A binder for this site must meet two kinds of chemistry at once. The target, an Lrp/AsnC family transcriptional regulator from Actinomycetes, presents a β-strand with exposed backbone groups that can accept or donate hydrogen bonds, and beside it a helix where nonpolar side chains mingle with polar and charged ones. Covering such a surface displaces water, which pays off when nonpolar groups pack snugly and polar groups find new partners.

The target sequence is: MRKPLDPVDKEIVRLLVTHGRISHQELAQRVHVSRPAVHERVKRLEQDGVIRGYRAVIDWSAIDLGLCAFVSVQADHDLLGTLADRLFGLTTNEARVEECHRVTGQWCALLKVRTASPVALQQLLDDILTIEGVDAVVTTIVLSSSEAVSRASPG

The starting binder, a 92-residue minibinder, is: HDPNEVIAYHLTYDAKTDTIRVFRLRFNRKTGETSAEEVKVKNDDEAEELAEELIDGAAPSEKEAAKRAVEHLRRFKSRGIDGSIIIHQSVN

All structures and binding changes described here come from computational prediction, not measurement. Each round makes one or more substitutions in the working design, the best binder so far, and is judged against it.

At the outset, the binder's fourth strand pairs with the target strand around V137 and reaches toward the target helix that runs from P118 to L129. The binder's second helix also lies against that helix, while its first three strands cover target P118, I141, L143 and nearby loops.

The first round makes G83E in the binder's fourth strand, where the glycine only grazes target V137 and V138. Predicted binding is weaker, and the substitution is dropped. The variant has no reliable docked structure, so the cause is uncertain, but a charged side chain may be hard to accommodate so close to the strand pairing.

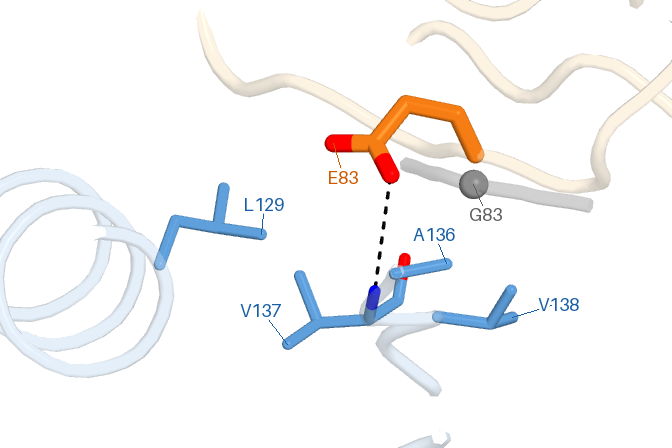
G83E beside target L129, A136, V137 and V138, with the old side chain in gray, the new one in orange and target residues in blue. These views use one predicted model apiece and draw its polar contacts as dashes; the text goes by what most predictions agree on, which may be fewer bonds.

Next comes S84L. This serine pairs backbone to backbone with target V137, rests against V138 and T139, and hydrogen-bonds to the T139 backbone. The variant is predicted to bind far more weakly and is discarded. Its placement on the target is uncertain. Leucine is larger than serine and has no hydroxyl, so it probably crowds a spot suited to a small polar group.

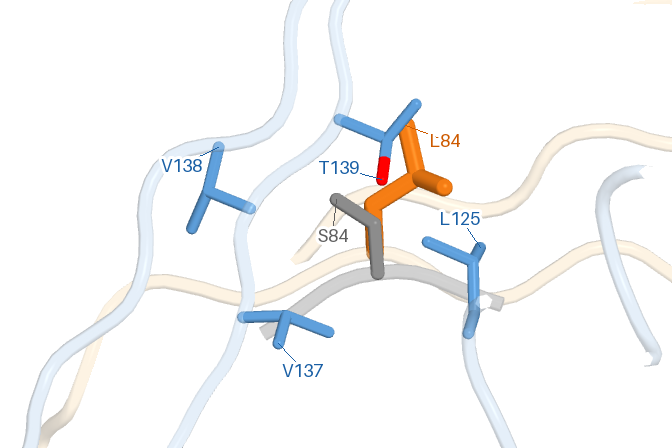
S84L with target L125, V137, V138 and T139.

A36G removes a methyl group that lies against target L143 from the binder's third strand. Predicted binding is essentially unchanged, and alanine stays. Glycine hardly reaches L143, while elsewhere binder R79 gains a salt bridge to target D135 and binder I86 packs against target Q122. Either the methyl matters little or these gains offset its loss.

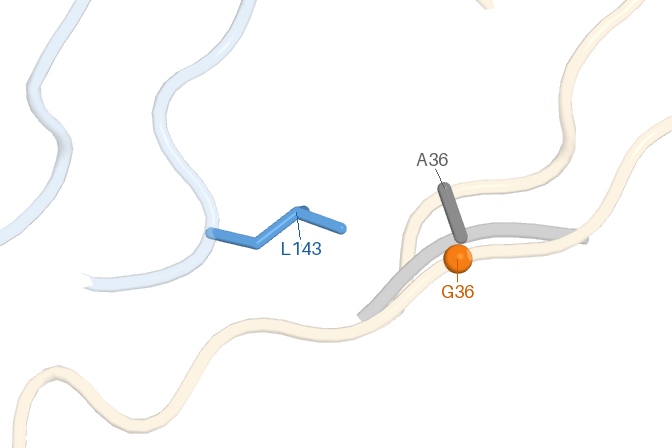
A36G next to target L143.

The fourth round combines F27Y, R29K and I85K. F27, in the second strand, nestles against target G66, L67, A116, S117 and P118. The loop residue R29 brushes target A116 and S117, and I85 brushes target Q122. The combination underperforms badly in silico and is set aside, with no dependable model of the complex. Tyrosine may force a hydroxyl into a close-fitting site, or lysine at 85 may unsettle the fourth strand, but the effects cannot be separated.

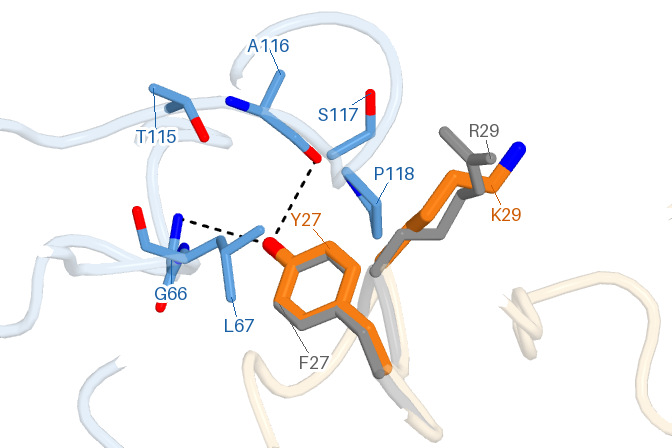
F27Y and R29K with target G66, L67 and T115 through P118.

F27Y is then joined by S84I and I86L. The contacts of F27 and S84 are as before, while I86 packs against target L121 and L125 and hydrogen-bonds through its backbone to target Q122. Predicted binding is greatly reduced, and none of the three is kept. Again the complex cannot be modelled with confidence. Isoleucine at 84 repeats the bulky, nonpolar character of S84L and could suffice to explain the loss. F27Y is also suspect, though it has not been tested alone.

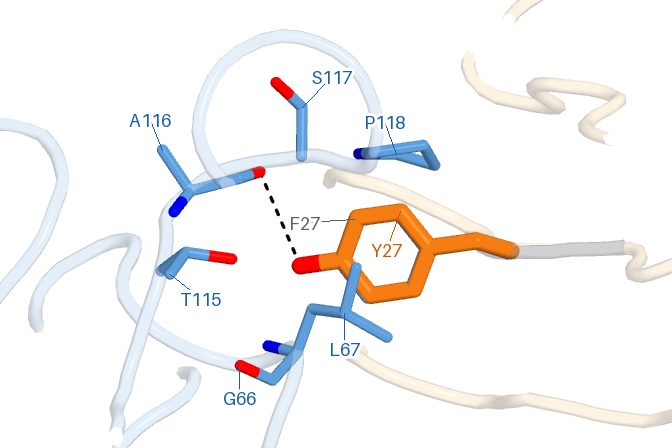
F27Y with target G66, L67 and T115 through P118.

The sixth round makes H88Q, farther along the fourth strand, where histidine leans on target V119. Predicted binding is stronger, and Q88 enters the working design. Glutamine keeps the V119 contact, adds packing on target P118 and hydrogen-bonds to the V119 backbone. The first turn of a helix has backbone NH groups without partners inside the helix, and a flexible amide is probably well suited to reach one. Elsewhere, binder H10 gains a hydrogen bond to target T139, binder E62 meets target V119, and binder R79 forms a salt bridge with target D135.

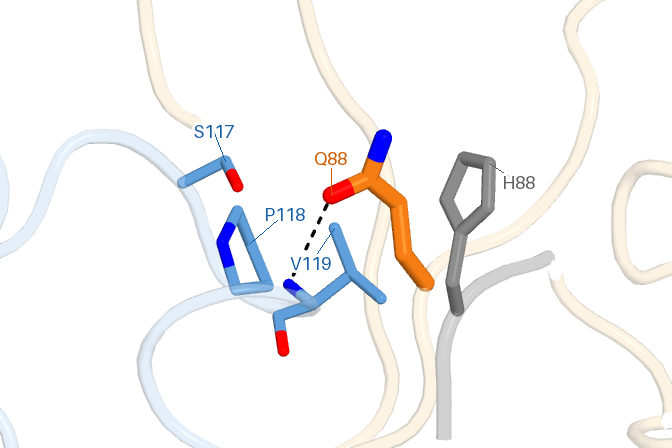
H88Q with target S117, P118 and V119.

H10E, D82P and I86L follow together. H10, in the first strand, hydrogen-bonds to both backbone and side chain of target T139 and touches I141. The loop residue D82 lies against target W107. I86 now packs on target P118, L121 and Q122 and retains its backbone bond to Q122. This variant is predicted to bind more tightly, and all three substitutions are carried forward.

E10 keeps only the bond to the T139 side chain, which binder S84 now also engages. P82 contacts target W107 and A136, while L86 keeps L121 and the bond to Q122. The R79 salt bridge and the packing of Q88 on target P118 disappear. Better hydrogen bonding around T139 or a proline-stiffened loop could explain the gain, but no single substitution can be credited. Evidently L86 is tolerated, despite its presence in the fifth round.

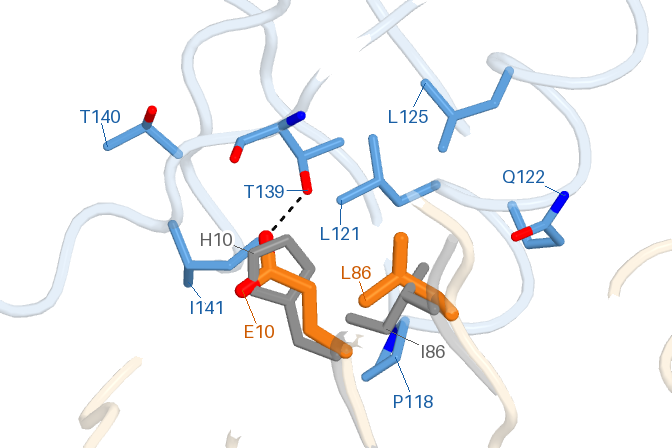
I86L and H10E with target P118, L121, Q122, L125 and T139 through I141.

The eighth round introduces K30Q, T31Y and A69T. The loop residues K30 and T31 both hydrogen-bond through their backbones to target S61, and A69, in the second helix, sits against target Q122. Predicted binding is reduced, so the working design stands. Q30 and Y31 only skim S61, T69 still meets Q122, and binder E62 loses target V119. The new side chains may shift the loop enough to break its backbone bonds, although the β-branched threonine could also sit poorly in the helix.

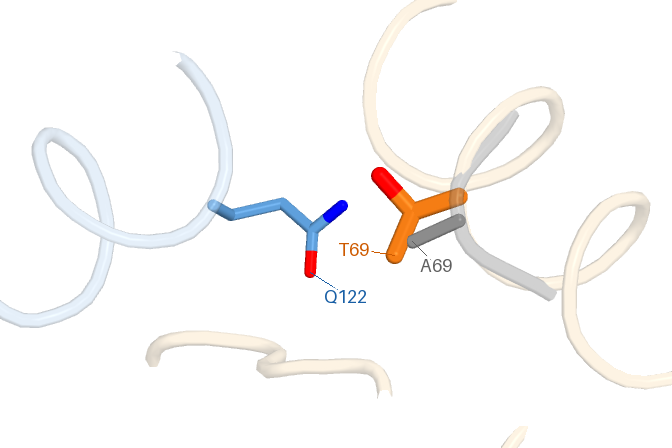
A69T next to target Q122.

L50F alters a residue of the binder's first helix that has no persistent contact with the target. Predicted binding stays about level, and leucine is retained. Phenylalanine does not engage the target either, and the binder seems to accommodate the ring.

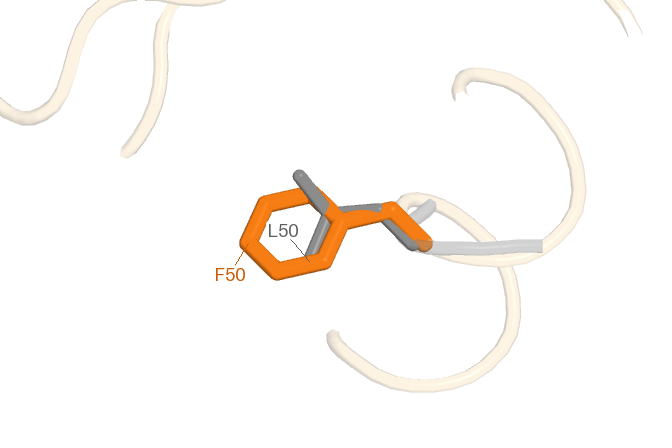
L50F, with no target residue near enough to show.

K40P replaces a loop lysine that is likewise clear of the target. The variant performs about equally in silico and is not adopted. Proline makes no lasting contact, and any stiffening of this loop appears to matter little to the interface.

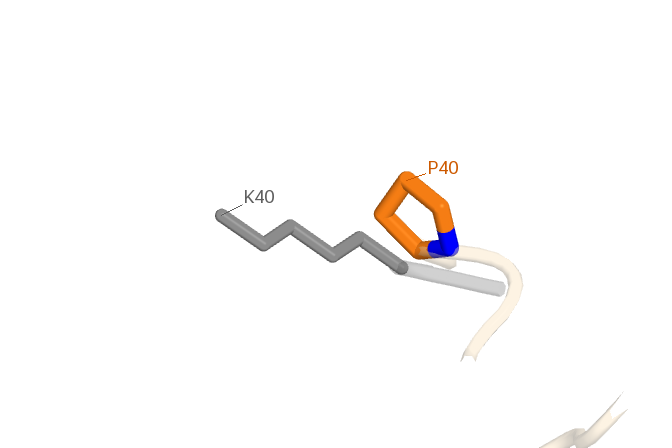
K40P, with no target residue within drawing range.

In the eleventh round, I55V shortens a first-helix side chain that lies off the interface. Predicted binding is weaker, so isoleucine remains. Valine is also out of contact, leaving no direct explanation, though looser packing within the binder is possible.

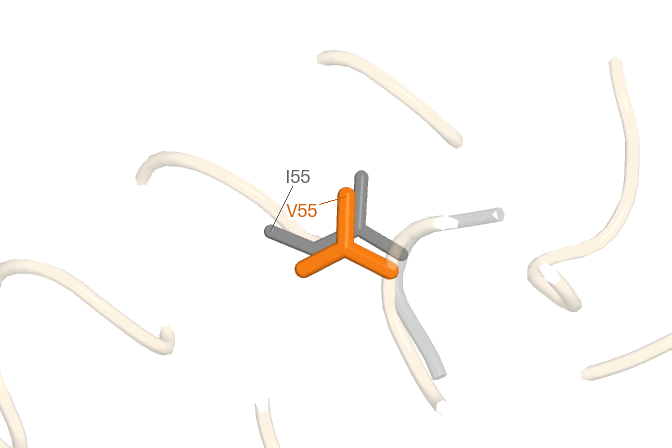
I55V, shown without target residues because none is close.

L11Y changes a first-strand residue with no regular partner on the target. The variant underperforms in silico and is rejected. Tyrosine finds no partner either, but binder E62 loses its contact with target V119. The larger side chain may disturb the fold that positions the binding residues.

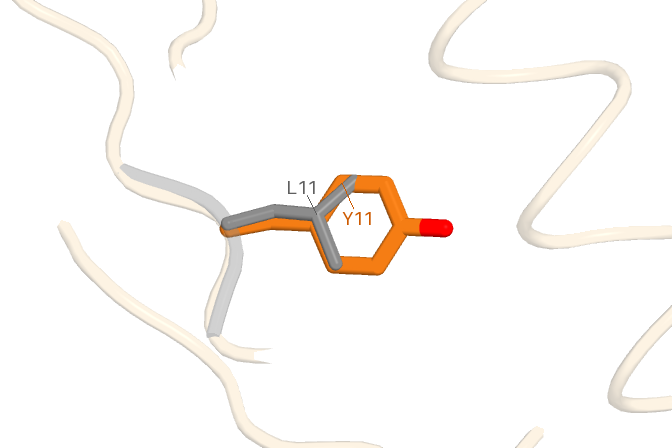
L11Y, with no target residue nearby to draw.

E33K reverses a charge in the third strand, at a position that does not hold on to the target. Predicted binding shows no real change, and glutamate stays. Lysine is equally unengaged, which suggests that charge here has little influence.

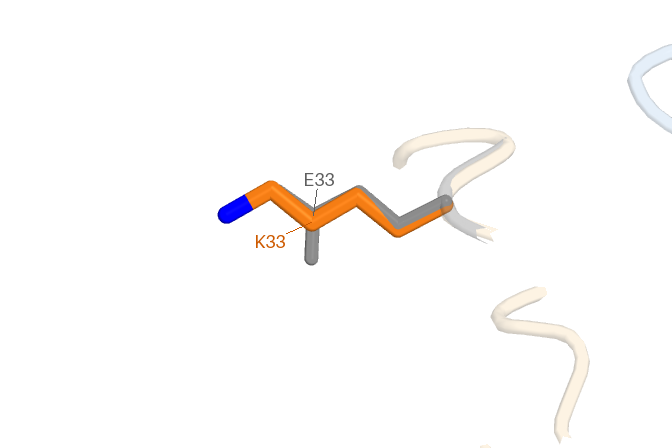
E33K, with no target residue close enough to appear.

The fourteenth round makes Q88F, replacing the glutamine that packs on target V119 and hydrogen-bonds to its backbone. Predicted binding is far weaker, and Q88 is retained. No trustworthy docked structure emerges. Phenylalanine cannot make the hydrogen bond, and its rigid ring may also fit poorly against the end of the helix.

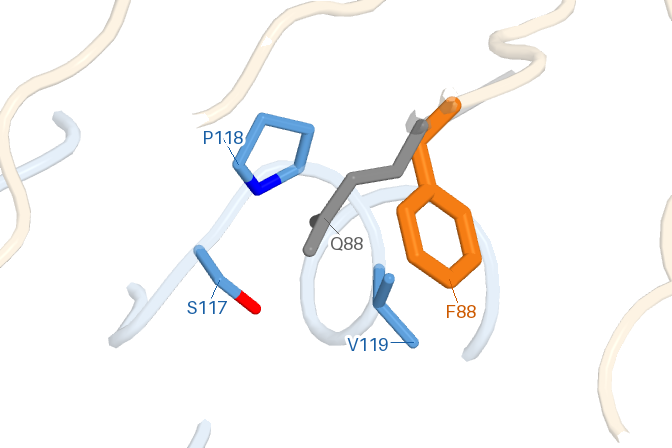
Q88F with target S117, P118 and V119.

E10M, T31I and L86I are tested as a group. E10 hydrogen-bonds to target T139, the T31 backbone bonds to target S61, and L86 packs on target L121 while bonding to Q122. The variant is predicted to bind more weakly and is not carried forward. M10 packs on T139 and I141 without a hydrogen bond, I31 scarcely meets S61, and I86 adds contact with target P118. Binder Q88 also regains P118, but F27 loses target A116 and S84 loses its bond to the T139 side chain. The added packing apparently fails to repay the lost hydrogen bonds, though the blame cannot be placed on one substitution.

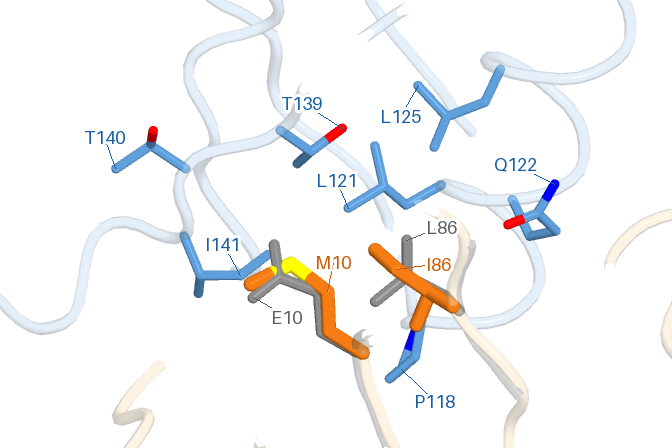
L86I and E10M with target P118, L121, Q122, L125 and T139 through I141.

The sixteenth round brings E5V, D44V and F76Y. E5 in the first strand and D44 in the first helix have no stable target contacts, whereas F76 in the second helix packs against target L129. Predicted binding is improved, and all three join the working design. The valines remain off the interface, and Y76 only lightly touches target L129, D135 and V137, so the contacts do not account for the gain. Valine's preference for strands or the removal of two negative charges might contribute.

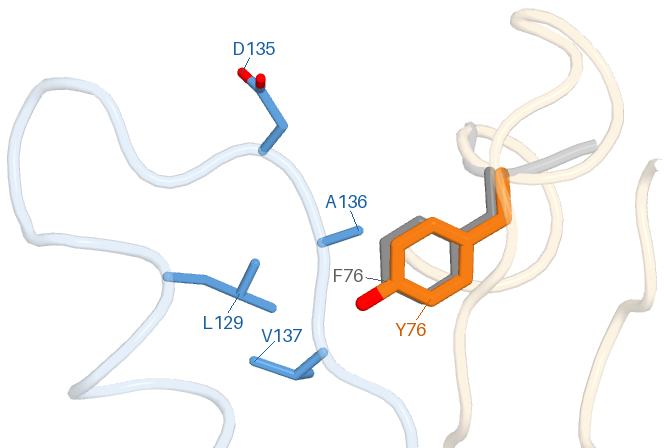
F76Y with target L129, D135, A136 and V137.

E10I is made on its own, at the glutamate that hydrogen-bonds to target T139. Predicted binding is reduced, and E10 stays. Isoleucine packs on T139 and I141, binder P82 gains target V138, and binder L86 gains target P118. However, the hydrogen bond from position 10 is gone, as are those from binder S84 to the T139 side chain and from binder H72 to target D126. The resemblance to M10 suggests that this position serves best as a polar partner for T139.

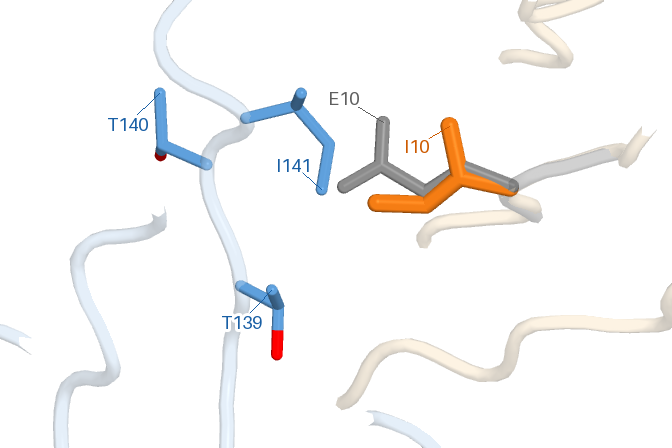
E10I with target T139, T140 and I141.

Q88L swaps the amide that bonds to the backbone of target V119 for a hydrocarbon of similar size. This variant is predicted to bind much more weakly and is discarded. Leucine still packs on V119 but makes no hydrogen bond. Binder L86 gains target P118, while binder E62 loses V119. Since glutamine outperforms histidine, phenylalanine and leucine in silico, its backbone hydrogen bond is the likeliest source of its advantage.

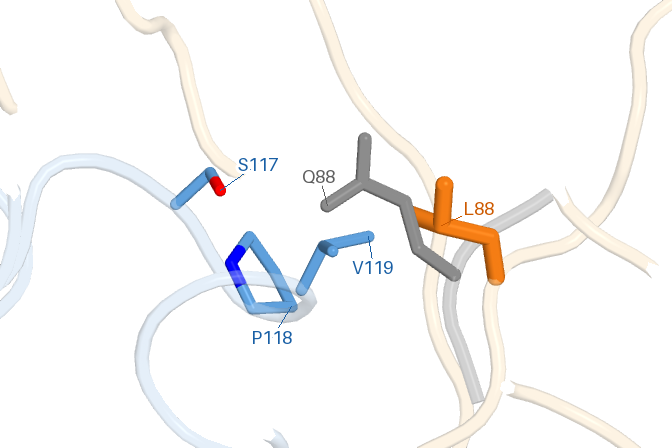
Q88L with target S117, P118 and V119.

The best design overall carries E5V, H10E, D44V, F76Y, D82P, I86L and H88Q. Its predicted binding is far stronger than that of the starting binder, and its interface is modelled with confidence.

Its sequence is: HDPNVVIAYELTYDAKTDTIRVFRLRFNRKTGETSAEEVKVKNVDEAEELAEELIDGAAPSEKEAAKRAVEHLRRYKSRGIPGSILIQQSVN

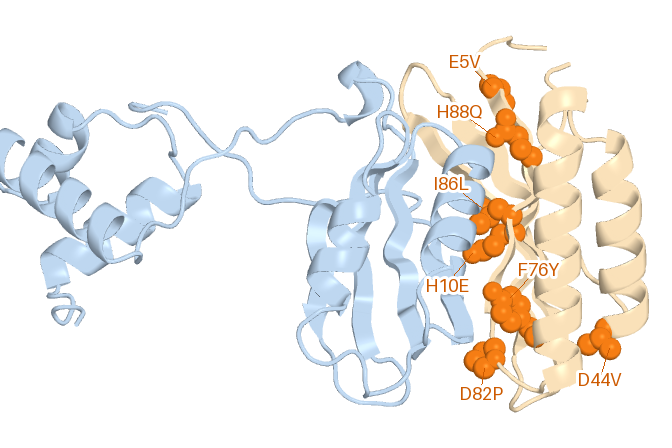
The whole final complex, with the target in pale blue, the binder in pale orange and side chains that differ from the start as orange spheres.

For this target, the predictions favor a binder strand that pairs with target V137 and places polar side chains where they can hydrogen-bond. The clearest preferences are glutamine at binder position 88 for the backbone of target V119, and a small serine at 84 and a glutamate at 10 for target T139. Nonpolar replacements at these positions all accompany weaker predicted binding, even when they add packing. Glycine is preferred to glutamate at 83.

Around these bonds, the favored design packs V6 and A8 on target P118, F27 on target G66, L67 and S117, L86 on target L121, L25 on target I141, and P82 on target W107. Its R68 and H72 supply polar partners for target D126, and the T31 backbone holds target S61. These roles rest on the modelled structure or on grouped substitutions, so they are less certain. The predictions also counsel caution with tyrosine at 27 and larger side chains at 31, and they favor keeping L11 and I55, which appear to matter without touching the target.